Designing an antibody Fv against a phage T4 protein

The target is the uncharacterized 12.4 kDa protein from the nrdA-td intergenic region of Enterobacteria phage T4. Its binding site consists mostly of loops, rich in basic and aromatic side chains.

Target sequence: MTNYSSVGRLCRVVNKYKSDFDVNIHRGTFWGNYVGKDAGSREAAIELFKKDFIRRIKSGEITKAHLEPLRGMRLGCTCKPKPCHGDIIAHIVNRLFKDDFQVEDLCN

Starting Fv: VH: QVQLVQSGAEVKKPGSSVKVSCKASGYTFTDYNISWVRQAPGQGLEWIGGIIIYYGKINYNAKFQGRVTITVDKSTTTAYMELSSLRSEDTAVYFCARVDSDYFNDNVDVWGQGTTVTVSS VL: DIQMTQSPSSLSASVGDRVTITCKASQSISDDLAWYQQKPGKAPKFLIYAASDRPSGVPDRFSGSGSGTDFTLTISSLQPEDFATYFCQQGYSLPLTFGQGTKLEIK

Computed backbone of the complex, before any changes:
Amino acid sequence: MTNYSSVGRLCRVVNKYKSDFDVNIHRGTFWGNYVGKDAGSREAAIELFKKDFIRRIKSGEITKAHLEPLRGMRLGCTCKPKPCHGDIIAHIVNRLFKDDFQVEDLCN
Amino acid sequence: QVQLVQSGAEVKKPGSSVKVSCKASGYTFTDYNISWVRQAPGQGLEWIGGIIIYYGKINYNAKFQGRVTITVDKSTTTAYMELSSLRSEDTAVYFCARVDSDYFNDNVDVWGQGTTVTVSS
Amino acid sequence: DIQMTQSPSSLSASVGDRVTITCKASQSISDDLAWYQQKPGKAPKFLIYAASDRPSGVPDRFSGSGSGTDFTLTISSLQPEDFATYFCQQGYSLPLTFGQGTKLEIK
């Protein structure tokens, strides 16, 4: 079976209370969703995180050097199988390091 | 394996101070918060305070404000709680607690073994 | 501060029984409620998070339910190792607060 080892493993989110993980993404870490704490719903919290995360990347607060270590990593949250802010992180990492994609392209 | 190992039991006189240590191992220390929780004999659990290690932000329960100091040493992955002006009602088992903070949920997912502090005249 | 009120304060039951413990918050805490099991002389053990979810290693006879202000912990078929004190805890706002506990004793 050909697995991701021939192309590279994708960054993805796992439930850290139910499986092994590589990187904790909860509040208390660099990757936490601080803007979503008071959002009132999971969907709103994720949307606030997405906007803030993209803003931080464009401003240089979050760099490729911060993101590159996440390549192929299992991001640990307790949300899965529900949607999680980690899905935003994983999506950006996978786009950024698999194609000739530039940070500037995050605006569309 | 994730562990929180606390310092040994203490017997103290009223008016003195106690400092309890909590050595963390098996995980990235700065990735989680540490709280302190106590349990008086035959009673429930009471949150004393906690620290968000990544930001260095400390919160205390107002009941203990002015008598408690929470610190960490990142190089030894050790948290400390010091309680001053001890009274007999401070007799309790003191737990350090690793707190995992999701969007809306603050959970204690790992507990230390507890440190018995006895305050007697 | 958010007060957490558990009931009953103690409960006698036999192996194999189904038991239910309740926890009431003084204001809405959404689903930000955890349950812990504590045996005498031991630290509490993480049992339920987000009102109803089990971390790995917790037997499926333990289930939680509720949201808002009213929460329950159910043990569907008591085992000898389940006789302990159970605490609920809200993590919605500081200070973190716990219920006073429910002592589950063998009949």

All structures and binding outcomes here come from computational prediction, not from experiment. Antibody residues are marked heavy or light, and unmarked residues belong to the target. Numbering runs sequentially along each chain, not by an antibody scheme.

1. Heavy D100, in CDR-H3, forms a salt bridge with K16 and hydrogen bonds with Y17 and H26. What does heavy D100V do? Result: Predicted affinity increases greatly, and the edit is carried forward. Valine keeps only a contact with H26, while heavy Y32 settles against K16 and H26. Burying a carboxylate here may cost more than its polar bonds repay.

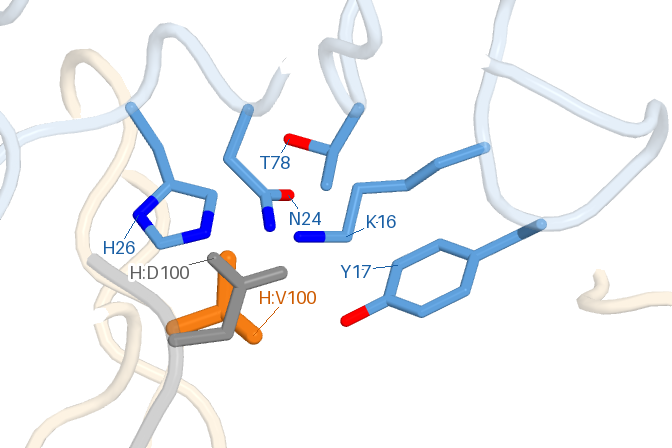
Heavy D100V near K16, Y17 and H26, with the old side chain gray, the new one orange and target residues blue. Only one of the repeated predictions is pictured each time, with dashes for its possible hydrogen bonds; the text follows the consensus of the predictions, so the two can differ.

2. Light S56, in CDR-L2, shares a backbone hydrogen bond with Y17. How does light S56F fare? Result: The edit is predicted to be tolerated, without gain, and is not kept. The bond persists, probably because it needs no particular side chain.

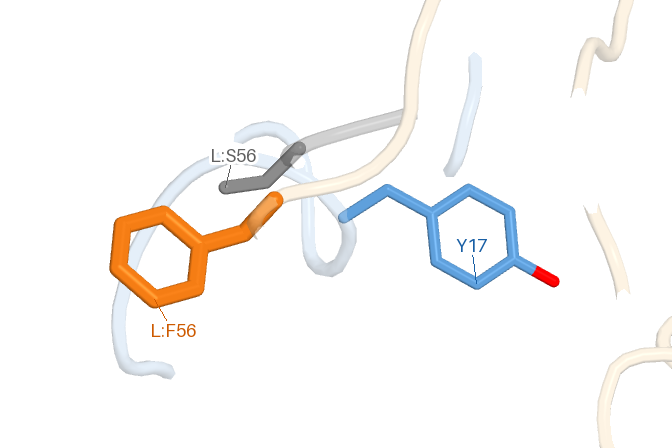
Light S56F beside Y17.

3. Heavy V108, in CDR-H3, has no lasting contact with the target. Does heavy V108M matter? Result: Predicted affinity is about the same, so valine stays. Methionine does not engage the target either, which likely explains the indifference.

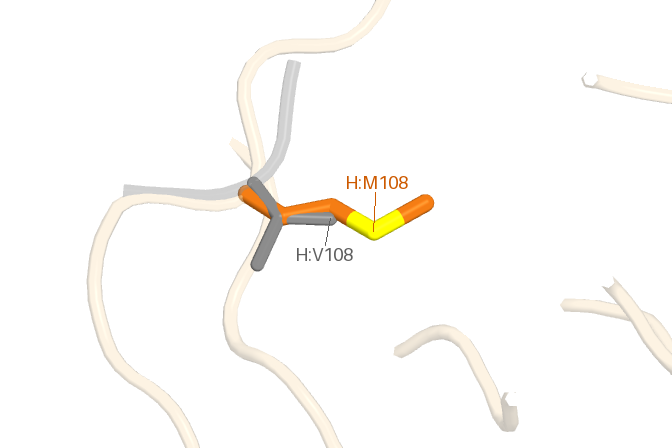
Heavy V108M, with no target residue near enough to draw.

4. In CDR-H3, heavy N107 grazes Y17, while heavy D109 lies against it and hydrogen-bonds to it. What follows from heavy N107V + D109L? Result: Predicted affinity decreases, and both edits are dropped. The new residues remain near Y17, but leucine cannot supply the hydrogen bond. That loss is a plausible cause, though the edits are not separated.

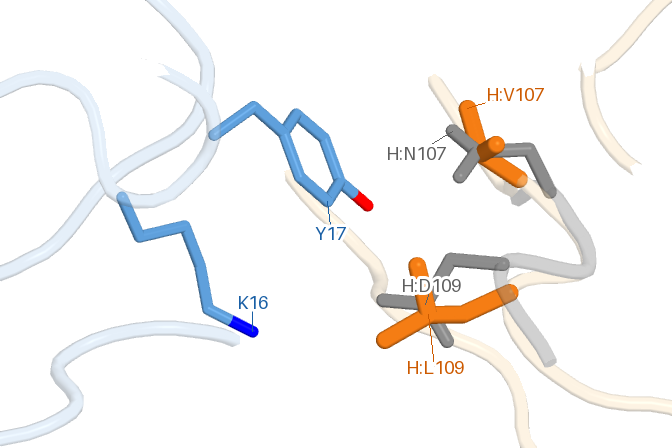
Heavy N107V + D109L with K16 and Y17.

5. Heavy Y32, in CDR-H1, hydrogen-bonds to K16, and heavy I52, in CDR-H2, brushes G28. Heavy Y103, in CDR-H3, bonds to H85 and rests against residues including R42, A45 and C79. What about heavy Y32N + I52H + Y103T? Result: Predicted affinity hardly moves, and the set is not kept. Asparagine bonds to N24, histidine meets G28, and threonine touches N33 and G36. These contacts may offset those of the lost rings.

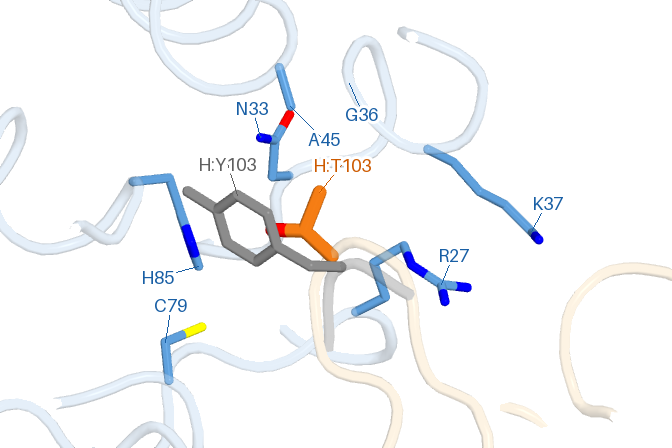
Heavy Y103T among N33, G36, A45, C79 and H85.

6. Heavy Y54, in CDR-H2, leans on F30; heavy D106, in CDR-H3, forms a salt bridge with R27; and heavy N107 skims Y17. How does heavy Y54N + D106Y + N107M compare? Result: The combination is predicted to be damaging and is discarded. Methionine reaches Y17 and T78, but the other new residues make only marginal contact. Losing the salt bridge and the F30 packing probably outweighs that gain.

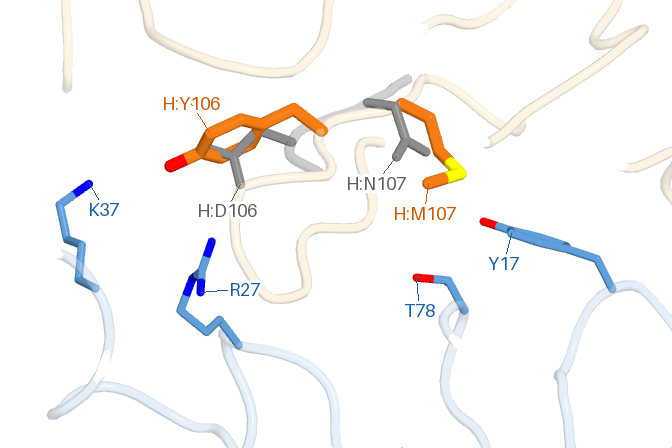
Heavy D106Y + N107M with Y17, R27, K37 and T78.

7. Heavy V100 touches H26, and heavy Y103 hydrogen-bonds to H85. What happens with heavy V100D + Y103F? Result: Predicted affinity decreases sharply, and the pair is rejected. No reliable bound structure emerges. Design 1 makes the returning aspartate the likelier cause, although removing the tyrosine hydroxyl may contribute.

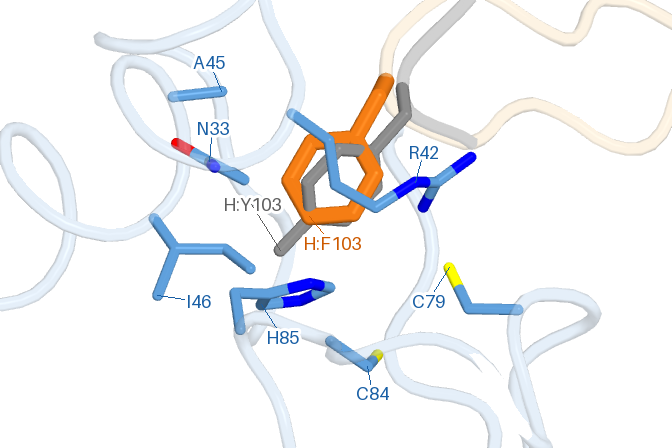
Heavy Y103F with R42, A45, I46, C79 and H85.

8. Heavy D31, in CDR-H1, bonds to N24 and touches T29. Heavy S101, in CDR-H3, lies against R27, their backbones hydrogen-bonded. What is the effect of heavy D31L + S101Q? Result: The pair is predicted to be severely damaging and is dropped. The complex is too uncertain to show which edit is responsible.

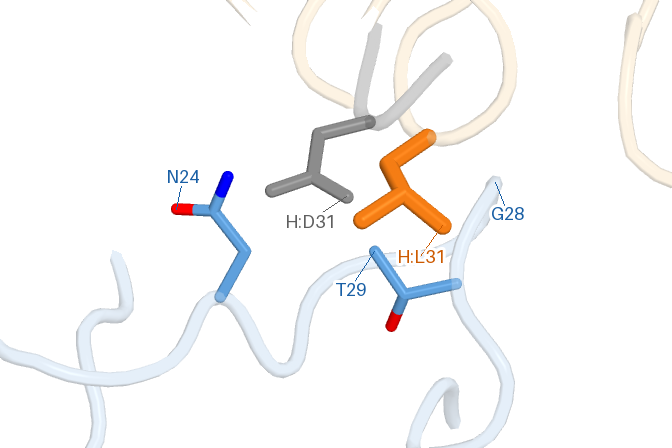
Heavy D31L near N24, G28 and T29.

9. Light Y49, a framework residue, bonds to N15 and contacts Y17 and T78. Light P55, in CDR-L2, also meets Y17. Does light Y49L + P55F change anything? Result: Predicted affinity holds roughly level, and neither edit is kept. The N15 bond disappears, but both residues still contact Y17, suggesting that other hydrophobic shapes can serve here.

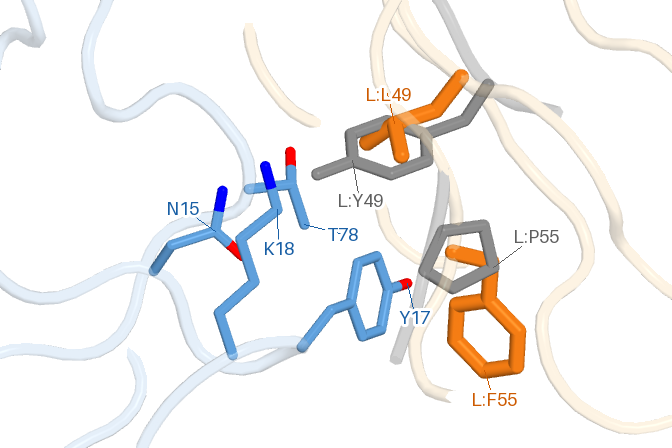
Light Y49L + P55F with N15, Y17, K18 and T78.

10. Light Y49 sits among N15, Y17 and T78. What does the larger ring of light Y49W bring? Result: Predicted affinity decreases, so tyrosine stays. Tryptophan touches the same residues and bonds to the T78 backbone, but the N15 bond is lost and light P55 leaves Y17. Since design 9 manages without that bond, crowding is the likelier explanation.

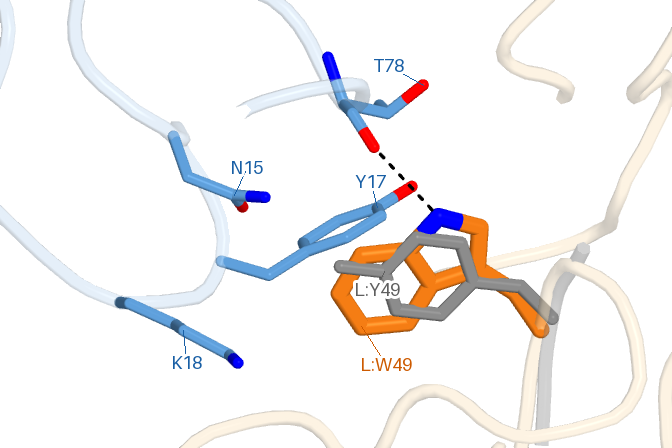
Light Y49W with N15, Y17, K18 and T78.

11. Heavy Y55, in CDR-H2, contacts Y34, heavy S101 pairs with R27, and heavy Y103 occupies the patch around A45 and H85. How does heavy Y55M + S101I + Y103D fare? Result: The set is predicted to be tolerated but is not adopted. Methionine retains Y34, isoleucine preserves the backbone bond to R27, and aspartate bonds to N33 and H85. Keeping these anchors may be why so little changes.

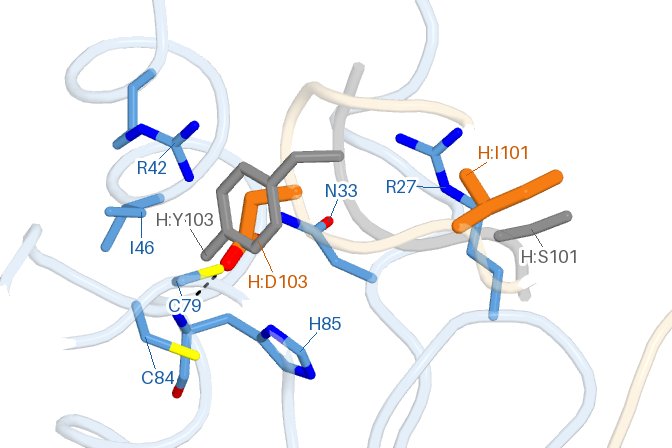
Heavy S101I + Y103D with R27, N33, C79 and H85.

12. Heavy F104, in CDR-H3, rests on S41. What comes of adding a hydroxyl through heavy F104Y? Result: Predicted affinity is essentially unchanged, and the edit is set aside. Tyrosine touches K37 and G40 and bonds to the G40 and S41 backbones. These bonds may merely replace ones made with water.

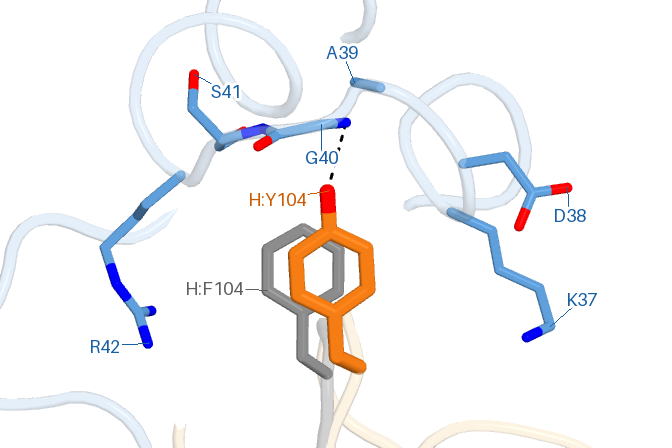
Heavy F104Y beside K37, G40, S41 and R42.

13. Light S56 holds Y17 backbone to backbone. Does the negative charge of light S56E make a difference? Result: The edit is predicted to be neutral, and serine stays. As with phenylalanine, the bond survives, again suggesting that the main chain does the work.

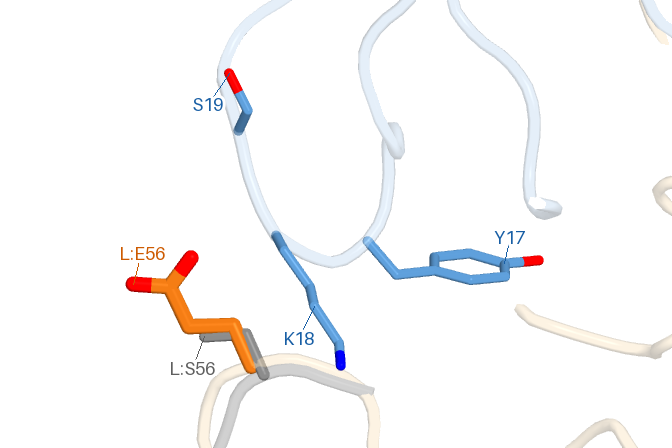
Light S56E near Y17, K18 and S19.

14. Heavy S101 lies against R27, and light D53, in CDR-L2, only just reaches K82. What about heavy S101W + light D53Q? Result: Predicted affinity decreases steeply, and both edits are discarded. The antibody cannot be placed with confidence. Tryptophan may be too bulky beside R27, but the light edit cannot be excluded.

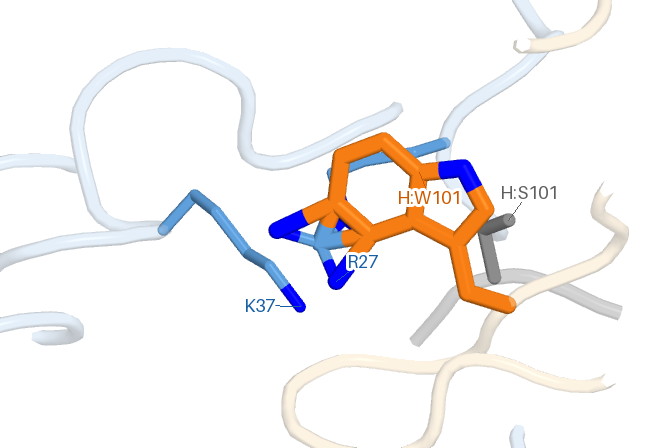
Heavy S101W with R27 and K37.

15. Heavy Y54 contacts F30, and heavy N107 brushes Y17. How does heavy Y54V + N107Y compare? Result: This pair is predicted to be highly damaging and is rejected. There is no trustworthy arrangement from which to read contacts. As in design 6, both positions change together, so their effects cannot be untangled.

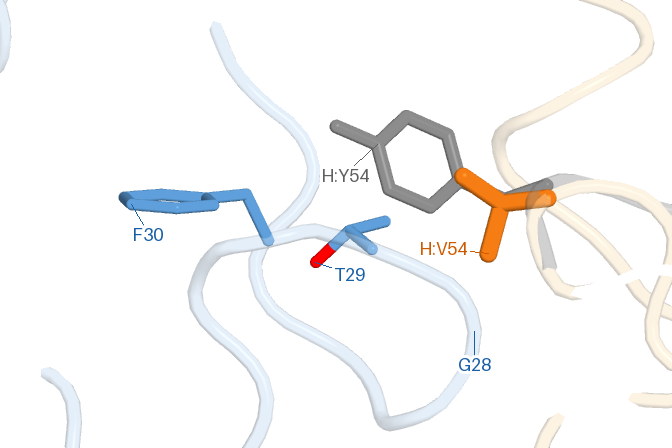
Heavy Y54V beside G28, T29 and F30.

16. Heavy S101 adjoins the positively charged R27, and heavy F104 touches S41. What does heavy S101E + F104L do? Result: Predicted affinity decreases greatly, and the pair is dropped. Glutamate keeps the backbone bond and adds a salt bridge to R27, while leucine makes only glancing contacts. Packing on K16, T29 and C79 is lost elsewhere, hinting at a wider shift that the new ion pair cannot repay.

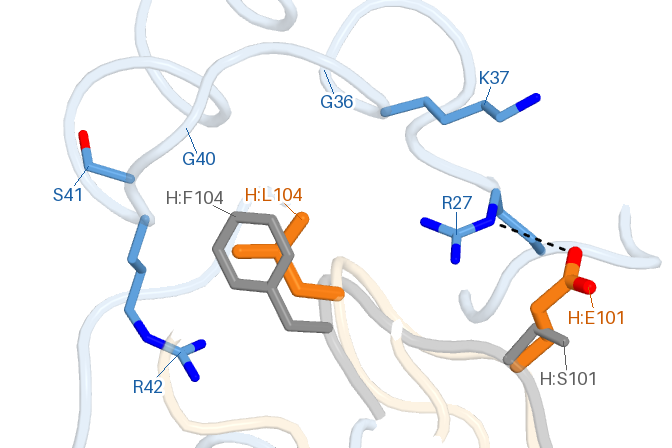
Heavy S101E + F104L with R27, K37, S41 and R42.

17. Heavy F104 sits on S41, and heavy N107 scarcely meets Y17. What follows from heavy F104G + N107I? Result: The pair is predicted to be advantageous and joins heavy D100V in the best design so far. Isoleucine settles against T78, while glycine merely grazes R27. New hydrophobic packing, a freer loop or both may be responsible.

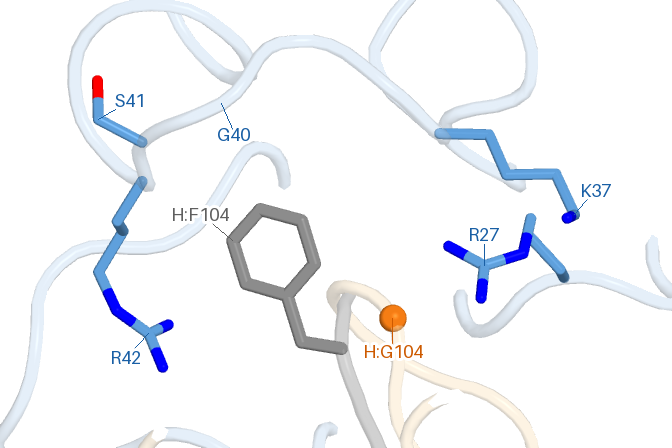
Heavy F104G with R27, K37, S41 and R42.

18. Heavy V100 contacts H26, heavy G104 skims R27, and heavy V108 has no stable target partner. What happens with heavy V100T + G104Y + V108M? Result: Predicted affinity increases, and all three edits are carried forward. Threonine hydrogen-bonds to K16 and Y17 while still touching H26. Tyrosine only brushes R42, and methionine stays clear of the target. Threonine plausibly helps by combining valine's shape with an uncharged polar group, though no design isolates it.

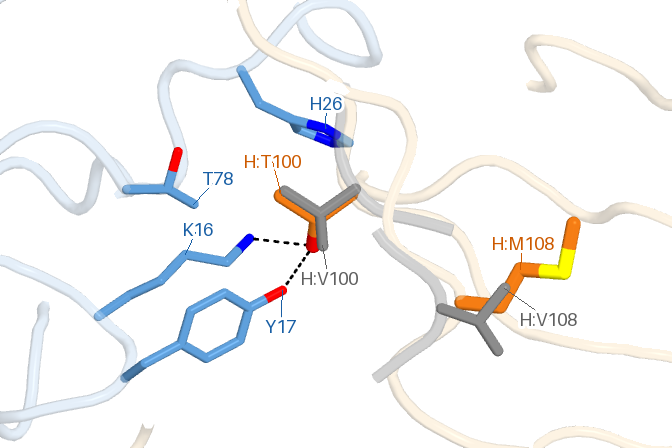
Heavy V100T + V108M with K16, Y17, H26 and T78.

19. Heavy D31 now bonds through its backbone to N24 and H26, heavy Y55 contacts Y34, and the heavy S101 backbone bonds to H26 and R27. How does heavy D31S + Y55I + S101Y fare? Result: The set is predicted to be severely damaging and is not kept. No dependable complex is modelled. A ring at heavy position 101 may crowd R27, echoing design 14, but the other edits could share the blame.

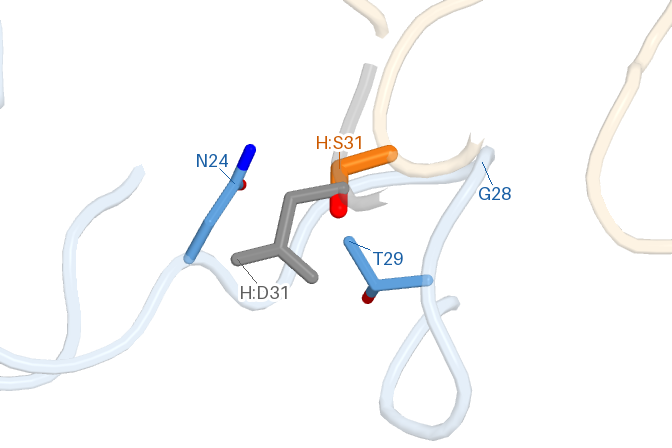
Heavy D31S near N24, G28 and T29.

The best design overall is design 18, which differs from the start by heavy D100T + F104Y + N107I + V108M. Its predicted affinity is far higher than that of the starting Fv, and its interface is modelled with confidence.

Final Fv: VH: QVQLVQSGAEVKKPGSSVKVSCKASGYTFTDYNISWVRQAPGQGLEWIGGIIIYYGKINYNAKFQGRVTITVDKSTTTAYMELSSLRSEDTAVYFCARVTSDYYNDIMDVWGQGTTVTVSS VL: DIQMTQSPSSLSASVGDRVTITCKASQSISDDLAWYQQKPGKAPKFLIYAASDRPSGVPDRFSGSGSGTDFTLTISSLQPEDFATYFCQQGYSLPLTFGQGTKLEIK

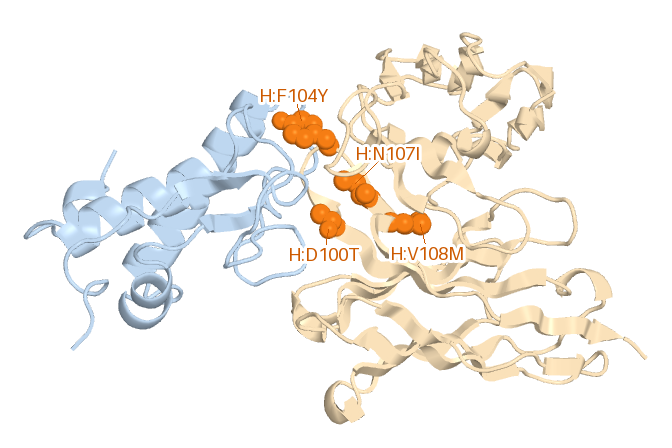
The whole final complex, with the target pale blue, the binder pale orange and side chains that differ from the start as orange spheres.

What does this target want from a binder? The predictions favor a compact, uncharged residue at heavy position 100, facing K16, Y17 and H26. Valine in place of aspartate is the clearest single gain, and threonine offers hydrogen bonds as well. At R27, they favor the backbone pairing of heavy S101 and the salt bridge from heavy D106. Isoleucine is tolerated at heavy position 101, but designs with glutamine, glutamate, tryptophan or tyrosine there all fare much worse, always alongside other edits.

Around Y17, the favored arrangement is a largely hydrophobic cradle of heavy I107, light F46, light Y49 and light P55, with hydrogen bonds from heavy D109 and light S56. The predictions argue against tryptophan at light position 49 and, less directly, against giving up heavy D109 or the heavy Y54 ring on F30. Heavy positions 103, 104 and 108 and light position 56 appear more permissive. Throughout, an extra hydrogen bond or salt bridge is no guarantee of higher predicted affinity.